The starting design is a 69-residue minibinder modelled with its second and third helices against the ribosomal silencing factor RsfS from Actinomycetes. Every structure and outcome here is computed, with no measured affinity behind it.

Target: MTATDRATELVEAAAQAAADKLAHDIIAYDVSDVLAITDAFLLASAPNDRQVKSIVDGIEERLLKTFGTKPVRREGEREGRWVLLDYVDIVVHVQHAEERVFYALERLWKDCPAIPLPEDAAATRGRAAEHAQQERAAEAGVRGGEVS

Starting design: SKEYLKELLEKAEEQLKKVKDPDYYEVLKKFYERLKKAIDDDEDDDPSGDISPLVSMLKYIIGLLEKEQ

The two are predicted to dock like this:
Amino acid sequence: MTATDRATELVEAAAQAAADKLAHDIIAYDVSDVLAITDAFLLASAPNDRQVKSIVDGIEERLLKTFGTKPVRREGEREGRWVLLDYVDIVVHVQHAEERVFYALERLWKDCPAIPLPEDAAATRGRAAEHAQQERAAEAGVRGGEVS
Amino acid sequence: SKEYLKELLEKAEEQLKKVKDPDYYEVLKKFYERLKKAIDDDEDDDPSGDISPLVSMLKYIIGLLEKEQ
């Protein structure tokens, strides 16, 4: 079983909204083979609680504007460290970066296909990988030339 | 309620003994430990809503593992 076209459309719009709000490390998993009702999980993170709330607001606004839909359930919004938005067809998790790393929800979905995302959202994963390479290059003592 | 959360902890504990996949085990263990800490530290019958996404995800994880049996 694969995610429906509806779930894919919601994920794509939500992921773009998260990227527009500068969310980090955006990814979505097709969980339709393991969950009965929900087809997709979308994960996004941010370095502080104000940015988590900004991302959540951006996603809610975009899905309301584009599809006329509101979440049937919202959890964790008061504290701003981990907000869950339940749209039935998809579930969105927006987490503070510390919570994202600690709980490591992606390990639950290691055998689930990733859902392709818009370029801006997909790039948030590429930037994370690129950043790790740059840190290793800097550690090796390689310095770029100075220009004045 | 606190009673419901304790039942959830017991189910999580049962699944920790059965699950063999190290990724599922490690994630489940972190959820279990965090919920147990919230219950032990909070003497109220209703831990705050700030752990609600943790509880919701733990329900999903336990339900998924129970279906495997």
């Amino acid at each position: 079983m694969t995610a429906t076209d509806r779930a894919t459309e919601l994920v794509e719009a939500a992921a773009q909204a998260a990227a527009d709000k500068l969310a980090h490390d955006i990814i979505a998993y097709d969980v339709s083979d393991v969950l009965a009702i929900t087809d997709a999980f979308l994960l996004a993170s941010a370095p502080n609680d104000r940015q988590v709330k900004s991302i959540v607001d951006g996603i809610e606004e975009r899905l309301l504007k584009t599809f006329g839909t509101k979440p049937v359930r919202r959890e964790g919004e008061r504290e701003g460290r981990w907000v869950l938005l339940d749209y039935v067809d998809i579930v969105v998790h927006v987490q503070h970066a510390e919570e994202r790393v600690f709980y490591a929800l992606e390990r639950l979905w290691k055998d689930c296909p990733a859902i392709p995302l818009p370029e801006d959202a997909a790039a948030t994963r590429g930037r994370a990988a690129e950043h790790a390479q740059q840190e290793r290059a800097a550690e090796a003592g390689v310095r770029g030339g100075e220009v004045s | 309620s606190k009673e419901y959360l304790k039942e959830l902890l017991e189910k999580a504990e049962e699944q920790l003994k059965k699950v063999k996949d190290p990724d599922y085990y490690e994630v489940l263990k972190k959820f279990y430990e965090r919920l147990k800490k919230a219950i032990d530290d909070d003497e109220d019958d209703d831990p705050s809503g700030d752990i609600s996404p943790l509880v919701s995800m733990l329900k999903y994880i336990i339900g998924l593992l129970e279906k495997e049996q």

Changes are always to the binder, while three-letter names denote target residues unless marked otherwise. Binder helix 2 lies along Phe102, Tyr103, Arg107 and Leu108, with acidic side chains near its start pairing with Arg107 and Lys110. Helix 3 crosses the strands bearing Phe41, Glu75, Trp82 and Leu84. Each variant is built on, and compared with, the best design so far, the incumbent.

## Variant 1

Binder Pro53 touches Glu75, Gly76, Trp82 and Leu84, and binder Leu64 touches Val34. What follows from changing proline 53 to valine and leucine 64 to tyrosine?

Predicted affinity is higher, and both changes are kept. The valine retains the proline's partners except Gly76, and the tyrosine stays on Val34. Replacing proline may steady helix 3, though neither change is tested alone.

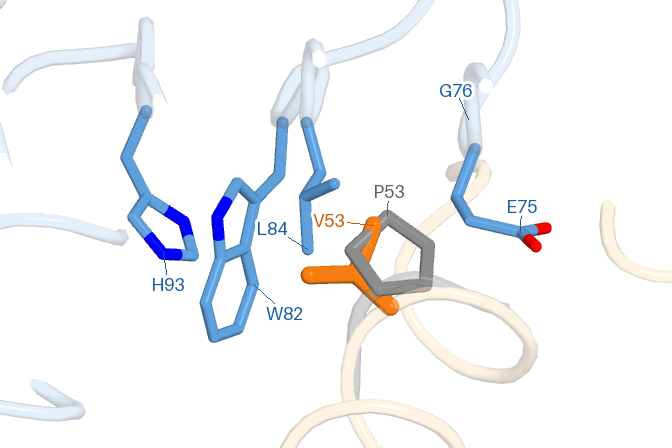
Proline 53 to valine near Glu75, Trp82 and Leu84, with the old side chain gray, the new orange and target residues blue. These views use one predicted model apiece and draw its polar contacts as dashes; only those that persist from model to model count as bonds in the text.

## Variant 2

Binder Asp23 forms salt bridges with Arg107 and Lys110, while binder Asp50 hydrogen-bonds to Tyr103. How do aspartate 23 to glutamine and aspartate 50 to glutamate fare?

They are predicted to impair binding severely, and the incumbent stays. No reliable pose emerges, but losing a negative charge beside basic residues is a plausible cause.

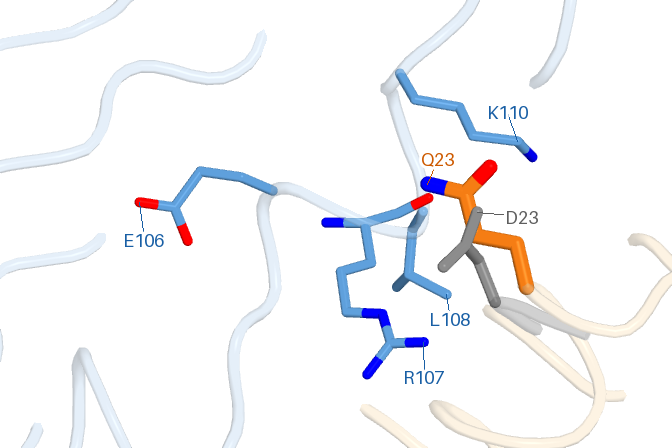
Aspartate 23 to glutamine, overlaid on the incumbent's pose near Arg107 and Lys110.

## Variant 3

Binder Val53 rests on Glu75, Trp82 and Leu84, and binder Met57 on Phe41, His93 and Trp109. What about valine 53 to methionine with methionine 57 to valine?

Predicted affinity is far lower, so the swap is dropped. Position 53 adds Val83, while position 57 trades its partners for Trp82. The shorter side chain may leave a hydrophobic space underfilled.

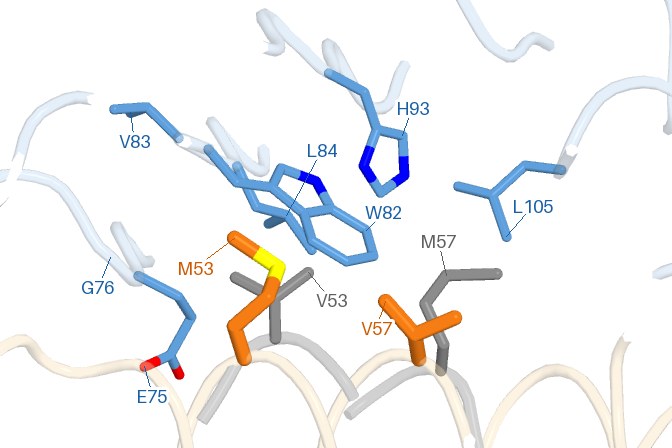
Valine 53 to methionine and methionine 57 to valine, near Trp82, Val83 and His93.

## Variant 4

Binder Asp50 hydrogen-bonds to Tyr103, and binder Ile61 touches Leu108. What comes of aspartate 50 to isoleucine and isoleucine 61 to serine?

The pair is predicted to be deleterious and is discarded. The new isoleucine meets Trp82, giving up the hydrogen bond. Serine still touches Leu108 but, being small and polar, probably covers it poorly.

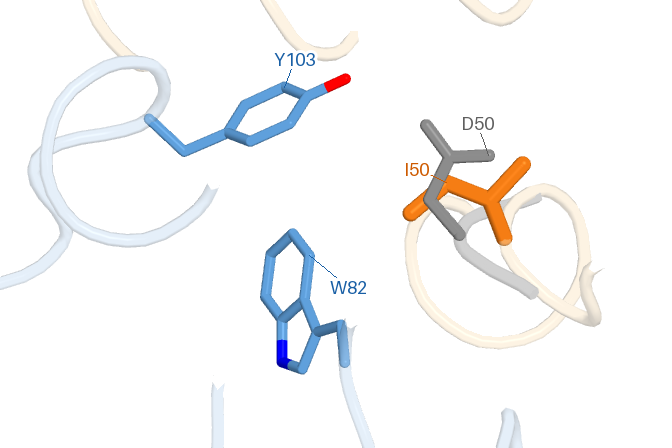
Aspartate 50 to isoleucine, beside Trp82 and Tyr103.

## Variant 5

Binder Phe31 and Leu54 both contact Trp82 and Tyr103, and the phenylalanine also reaches Leu105. What do phenylalanine 31 to leucine and leucine 54 to tyrosine do?

They are predicted to improve binding, giving a new incumbent. Position 31 lets go of Leu105, and position 54 of Tyr103. Binder Arg34, however, gains a salt bridge to Glu99, contact with Phe102 and a hydrogen bond to Tyr103, so the benefit may be indirect.

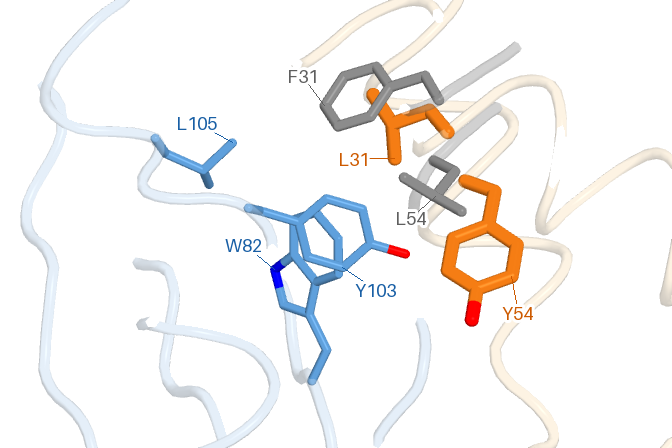
Phenylalanine 31 to leucine and leucine 54 to tyrosine, near Trp82, Tyr103 and Leu105.

## Variant 6

Binder Asp21 and Asp23 both pair with Lys110, and the latter touches Arg107. What happens with aspartate 21 to valine and aspartate 23 to glutamate?

Predicted affinity is lower, and the aspartates stay. The valine finds no lasting partner, and the glutamate touches only Arg107. Pairing with Lys110 seems to depend on side-chain length as well as charge.

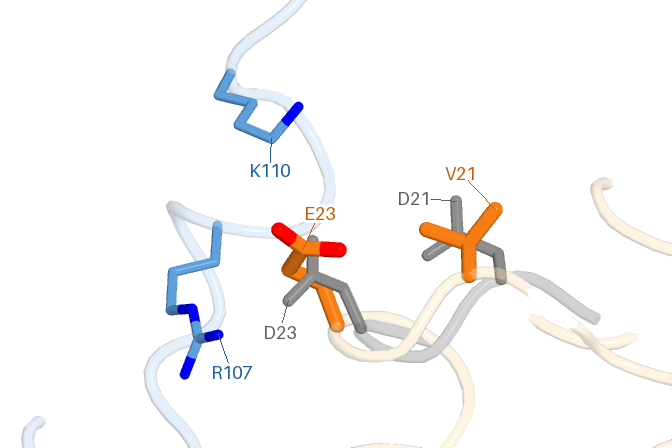
Aspartate 21 to valine and aspartate 23 to glutamate, beside Arg107 and Lys110.

## Variant 7

Binder Arg34 engages Glu99, Phe102 and Tyr103. Binder Tyr60 nestles against Leu35, Phe41 and Trp109, hydrogen-bonding to the last. How do arginine 34 to valine and tyrosine 60 to serine fare?

They are predicted to be strongly deleterious and are dropped. The binder cannot be placed with confidence; both replacements are probably too short to reach the old partners.

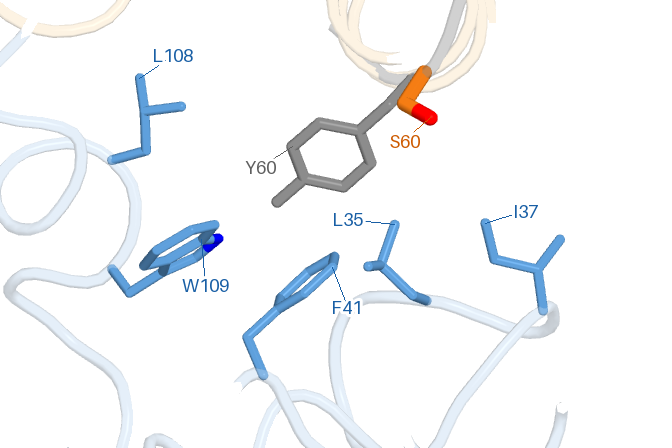
Tyrosine 60 to serine, overlaid on the incumbent's pose near Leu35, Phe41 and Trp109.

## Variant 8

Binder Ser52 hydrogen-bonds to Glu75 and the Gly76 backbone, and binder Tyr64 touches Val34. What follows from serine 52 to lysine and tyrosine 64 to valine?

Predicted affinity is lower, so the incumbent stands. Lysine touches Glu75 without a salt bridge, valine contacts Val34 and Leu35, and binder Tyr60 leaves Trp109. The lost hydrogen bonds may outweigh any added packing.

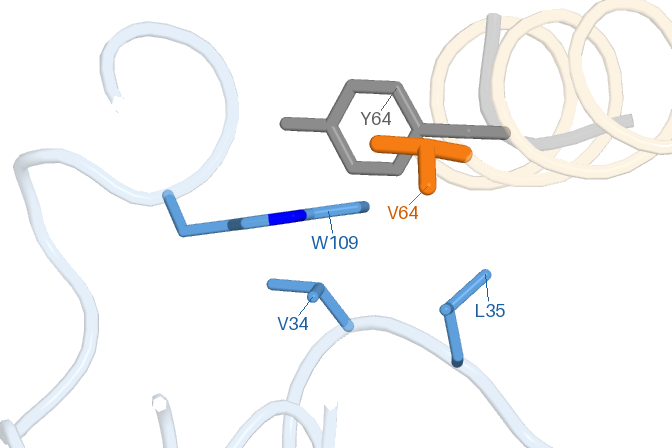
Tyrosine 64 to valine, near Val34, Leu35 and Trp109.

## Variant 9

Binder Ser48 only grazes Glu79, while binder Ile61 rests on Leu108. What about serine 48 to glycine with isoleucine 61 to serine?

This pair is predicted to impair binding and is set aside. The binder shifts, with glycine skimming Arg74 through Glu77 and serine scarcely reaching Leu108. Glycine may loosen the helix, and, as in variant 4, Leu108 probably loses cover.

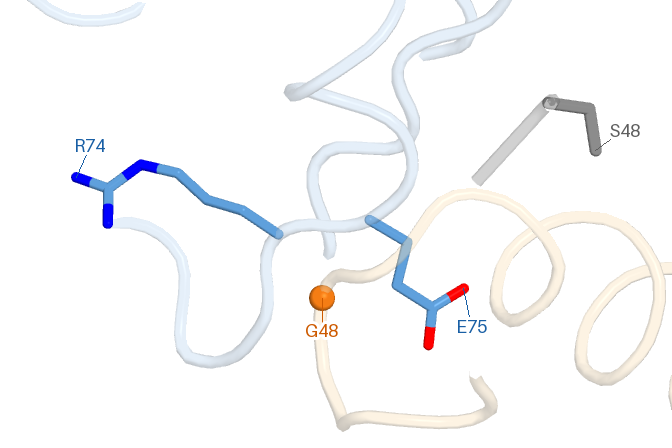
Serine 48 to glycine near Arg74 and Glu75, with the incumbent overlaid on the new pose.

## Variant 10

With binder Ser52 hydrogen-bonded to Glu75 and Gly76, and binder Tyr64 on Val34, what do serine 52 to histidine and tyrosine 64 to tryptophan do?

Predicted affinity is lower, and neither is kept. Tryptophan adds Leu35, Phe41, Leu108 and Trp109, but histidine touches Glu75 without hydrogen bonding, and binder Arg34 loses Glu99 and Phe102. Broader packing apparently fails to offset these losses.

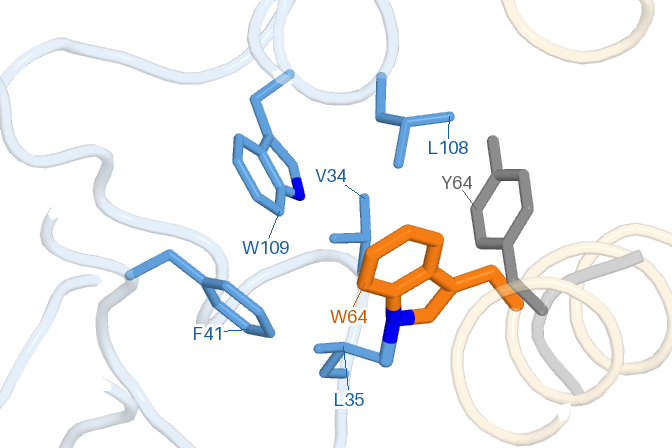
Tyrosine 64 to tryptophan, among Val34, Leu35, Phe41, Leu108 and Trp109.

## Variant 11

Binder Arg34 makes polar bonds to Glu99 and Tyr103, as binder Ser52 does to Glu75 and Gly76. What comes of arginine 34 to isoleucine and serine 52 to tyrosine?

Predicted affinity is much lower, leaving the incumbent in place. No dependable pose results. Isoleucine cannot make the arginine's bonds, and tyrosine may be too bulky for the serine's site.

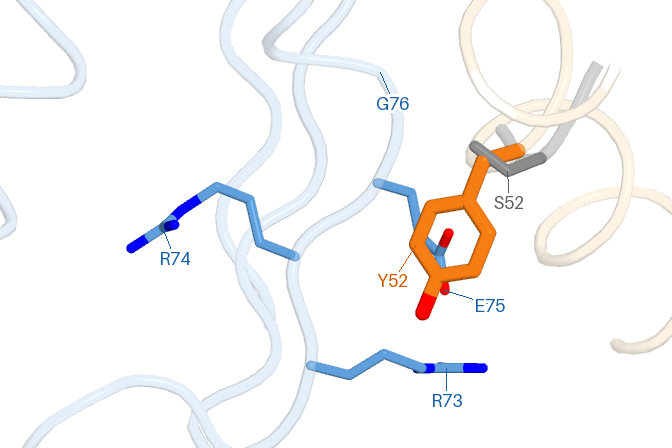
Serine 52 to tyrosine, overlaid on the incumbent's pose near Glu75 and Gly76.

## Variant 12

Binder Val27 sits against Arg107 and Leu108, whereas binder Pro47, in a loop, has no consistent partner. How do valine 27 to lysine and proline 47 to tyrosine fare?

They are predicted to impair binding greatly and are discarded. The binder moves, bringing the lysine to Ala36 and Ile37, while the tyrosine remains unengaged. Repulsion from Arg107 may drive the move.

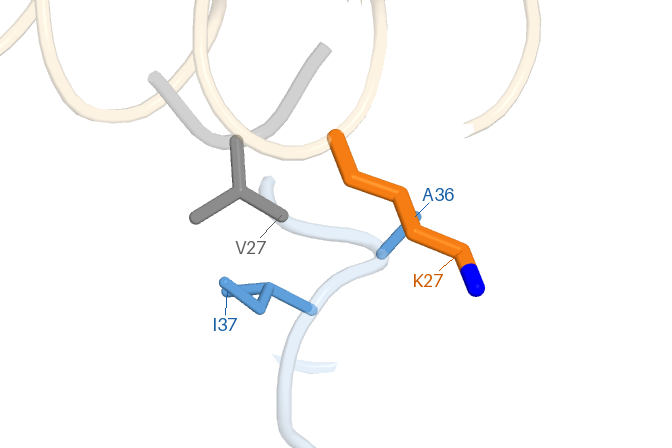
Valine 27 to lysine near Ala36 and Ile37, with the incumbent overlaid on the new pose.

## Variant 13

Binder Val27 contacts Arg107 and Leu108, and binder Val53 contacts Glu75 and Trp82. What happens with valine 27 to aspartate and valine 53 to alanine?

The variant is predicted to be highly deleterious, so both valines remain. Its pose is uncertain. Position 27 may resist burying either charge against Leu108, and alanine offers Trp82 less surface.

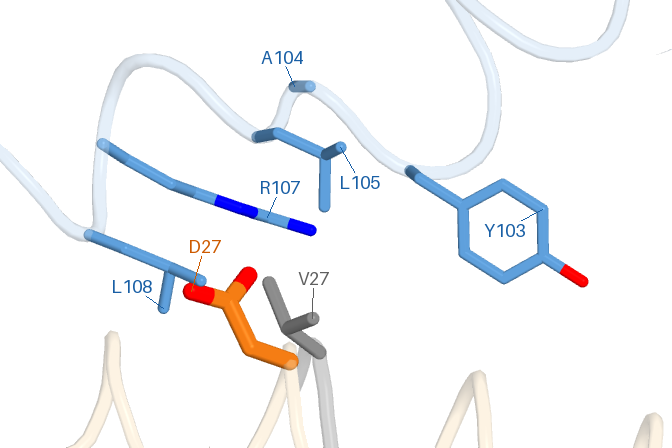
Valine 27 to aspartate, overlaid on the incumbent's pose near Arg107 and Leu108.

## Variant 14

Binder Tyr24 lies on Leu108 and hydrogen-bonds to its backbone, while binder Asp50 now just brushes Glu79, Arg81 and Trp82. What about tyrosine 24 to methionine with aspartate 50 to tyrosine?

Predicted affinity is far lower, and the incumbent holds. Without a trustworthy pose the cause is unclear, though methionine lacks the hydroxyl that can bond to the target's backbone.

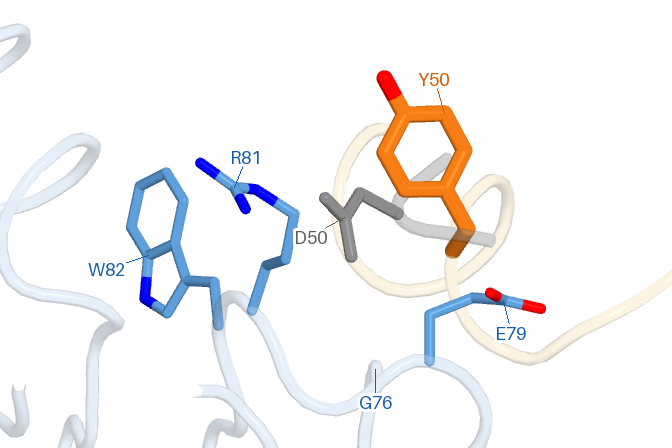
Aspartate 50 to tyrosine, overlaid on the incumbent's pose near Glu79, Arg81 and Trp82.

## Variant 15

Binder Glu26 lightly touches Arg107, and binder Ser56 grazes Arg73, Glu75 and Leu84. What follows from glutamate 26 to aspartate and serine 56 to tryptophan?

The pair is predicted to be beneficial and is carried forward. The aspartate forms a salt bridge with Arg107, as binder Asp23 does once more. The tryptophan settles on Ile37, Phe41, Leu84 and Val91. Better charge pairing and burial of this hydrophobic patch may both contribute.

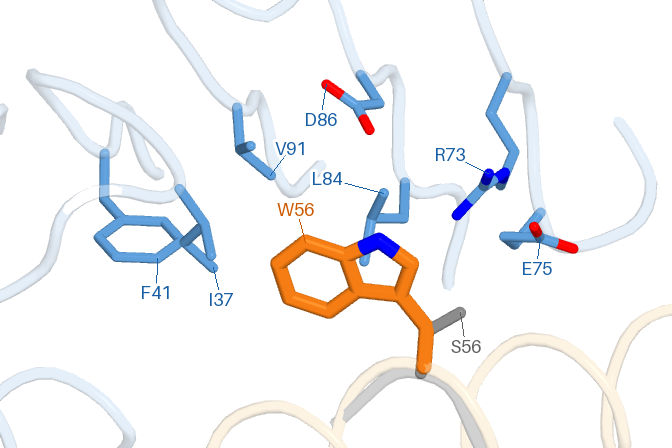
Serine 56 to tryptophan, near Ile37, Phe41, Leu84 and Val91.

## Variant 16

Binder Tyr24 holds Leu108 through packing and a hydrogen bond, while binder Pro47 lacks a regular partner. What do tyrosine 24 to lysine and proline 47 to aspartate do?

Predicted affinity is lower, and both are dropped. The lysine hardly reaches Leu108 and Asp111, the aspartate stays unengaged, and binder Arg34 loses its partners. As in variant 14, losing the tyrosine's hold may matter.

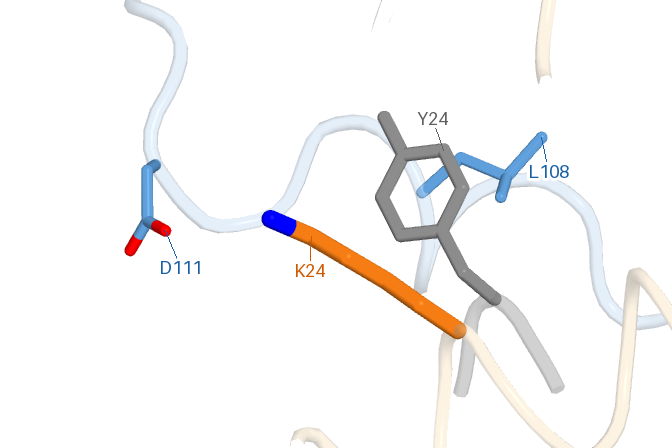
Tyrosine 24 to lysine, beside Leu108 and Asp111.

## Variant 17

Binder Asp26 pairs with Arg107, and binder Leu31 lies against Trp82 and Tyr103. What comes of aspartate 26 to leucine and leucine 31 to aspartate?

The exchange is predicted to impair binding severely and is not kept. No convincing pose is found, plausibly because a salt bridge is removed while a charge is pressed against aromatic rings.

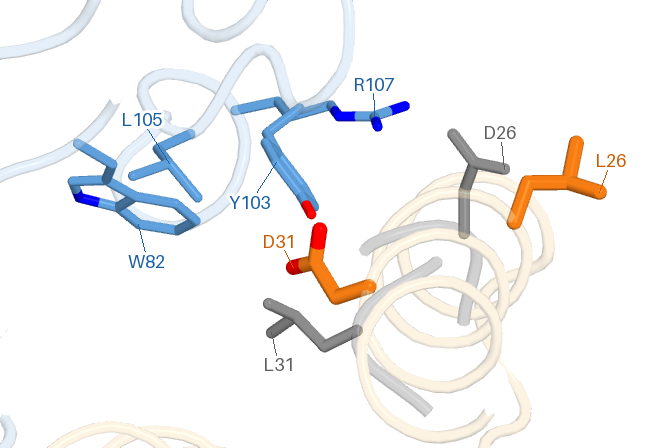
Aspartate 26 to leucine and leucine 31 to aspartate, overlaid on the incumbent's pose near Trp82, Tyr103 and Arg107.

## What the predictions favor

The best design is variant 15, which also carries the changes from variants 1 and 5. Its predicted affinity is far higher than the starting design's, and its interface is modelled with confidence.

Final design: SKEYLKELLEKAEEQLKKVKDPDYYDVLKKLYERLKKAIDDDEDDDPSGDISVYVWMLKYIIGYLEKEQ

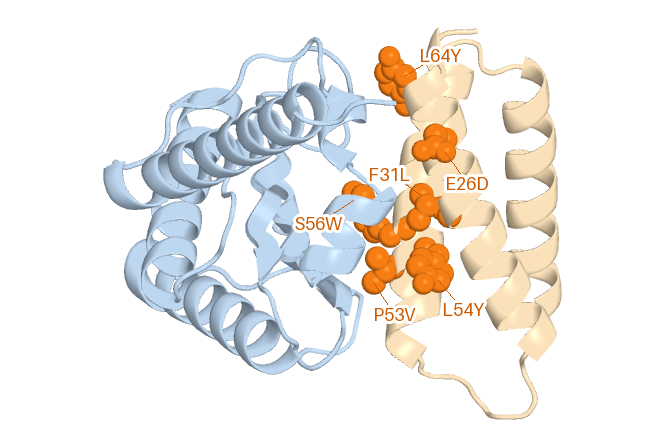
The final complex, with the target pale blue, the binder pale orange and side chains that differ from the start as orange spheres.

Because changes came in pairs, each position's preference is an inference. At the center, the predictions favor hydrophobic cover: the binder's Leu31, Val53, Tyr54 and Met57 around the target's Trp82, and the binder's Val27 and Ile61 on the target's Leu108. They favor aromatic side chains at binder positions 56, over Phe41 and Leu84; 60, against Trp109; and 64, beside Val34.

Around this core, they favor well-fitted polar groups on the binder: aspartates at 21, 23 and 26 facing Arg107 and Lys110, tyrosine at 24 for the Leu108 backbone, arginine at 34 for Glu99 and Tyr103, and a small serine at 52 for Glu75. They disfavor charge at binder positions 27 and 31, bulk at 52, and smaller side chains at 57, 60 and 61.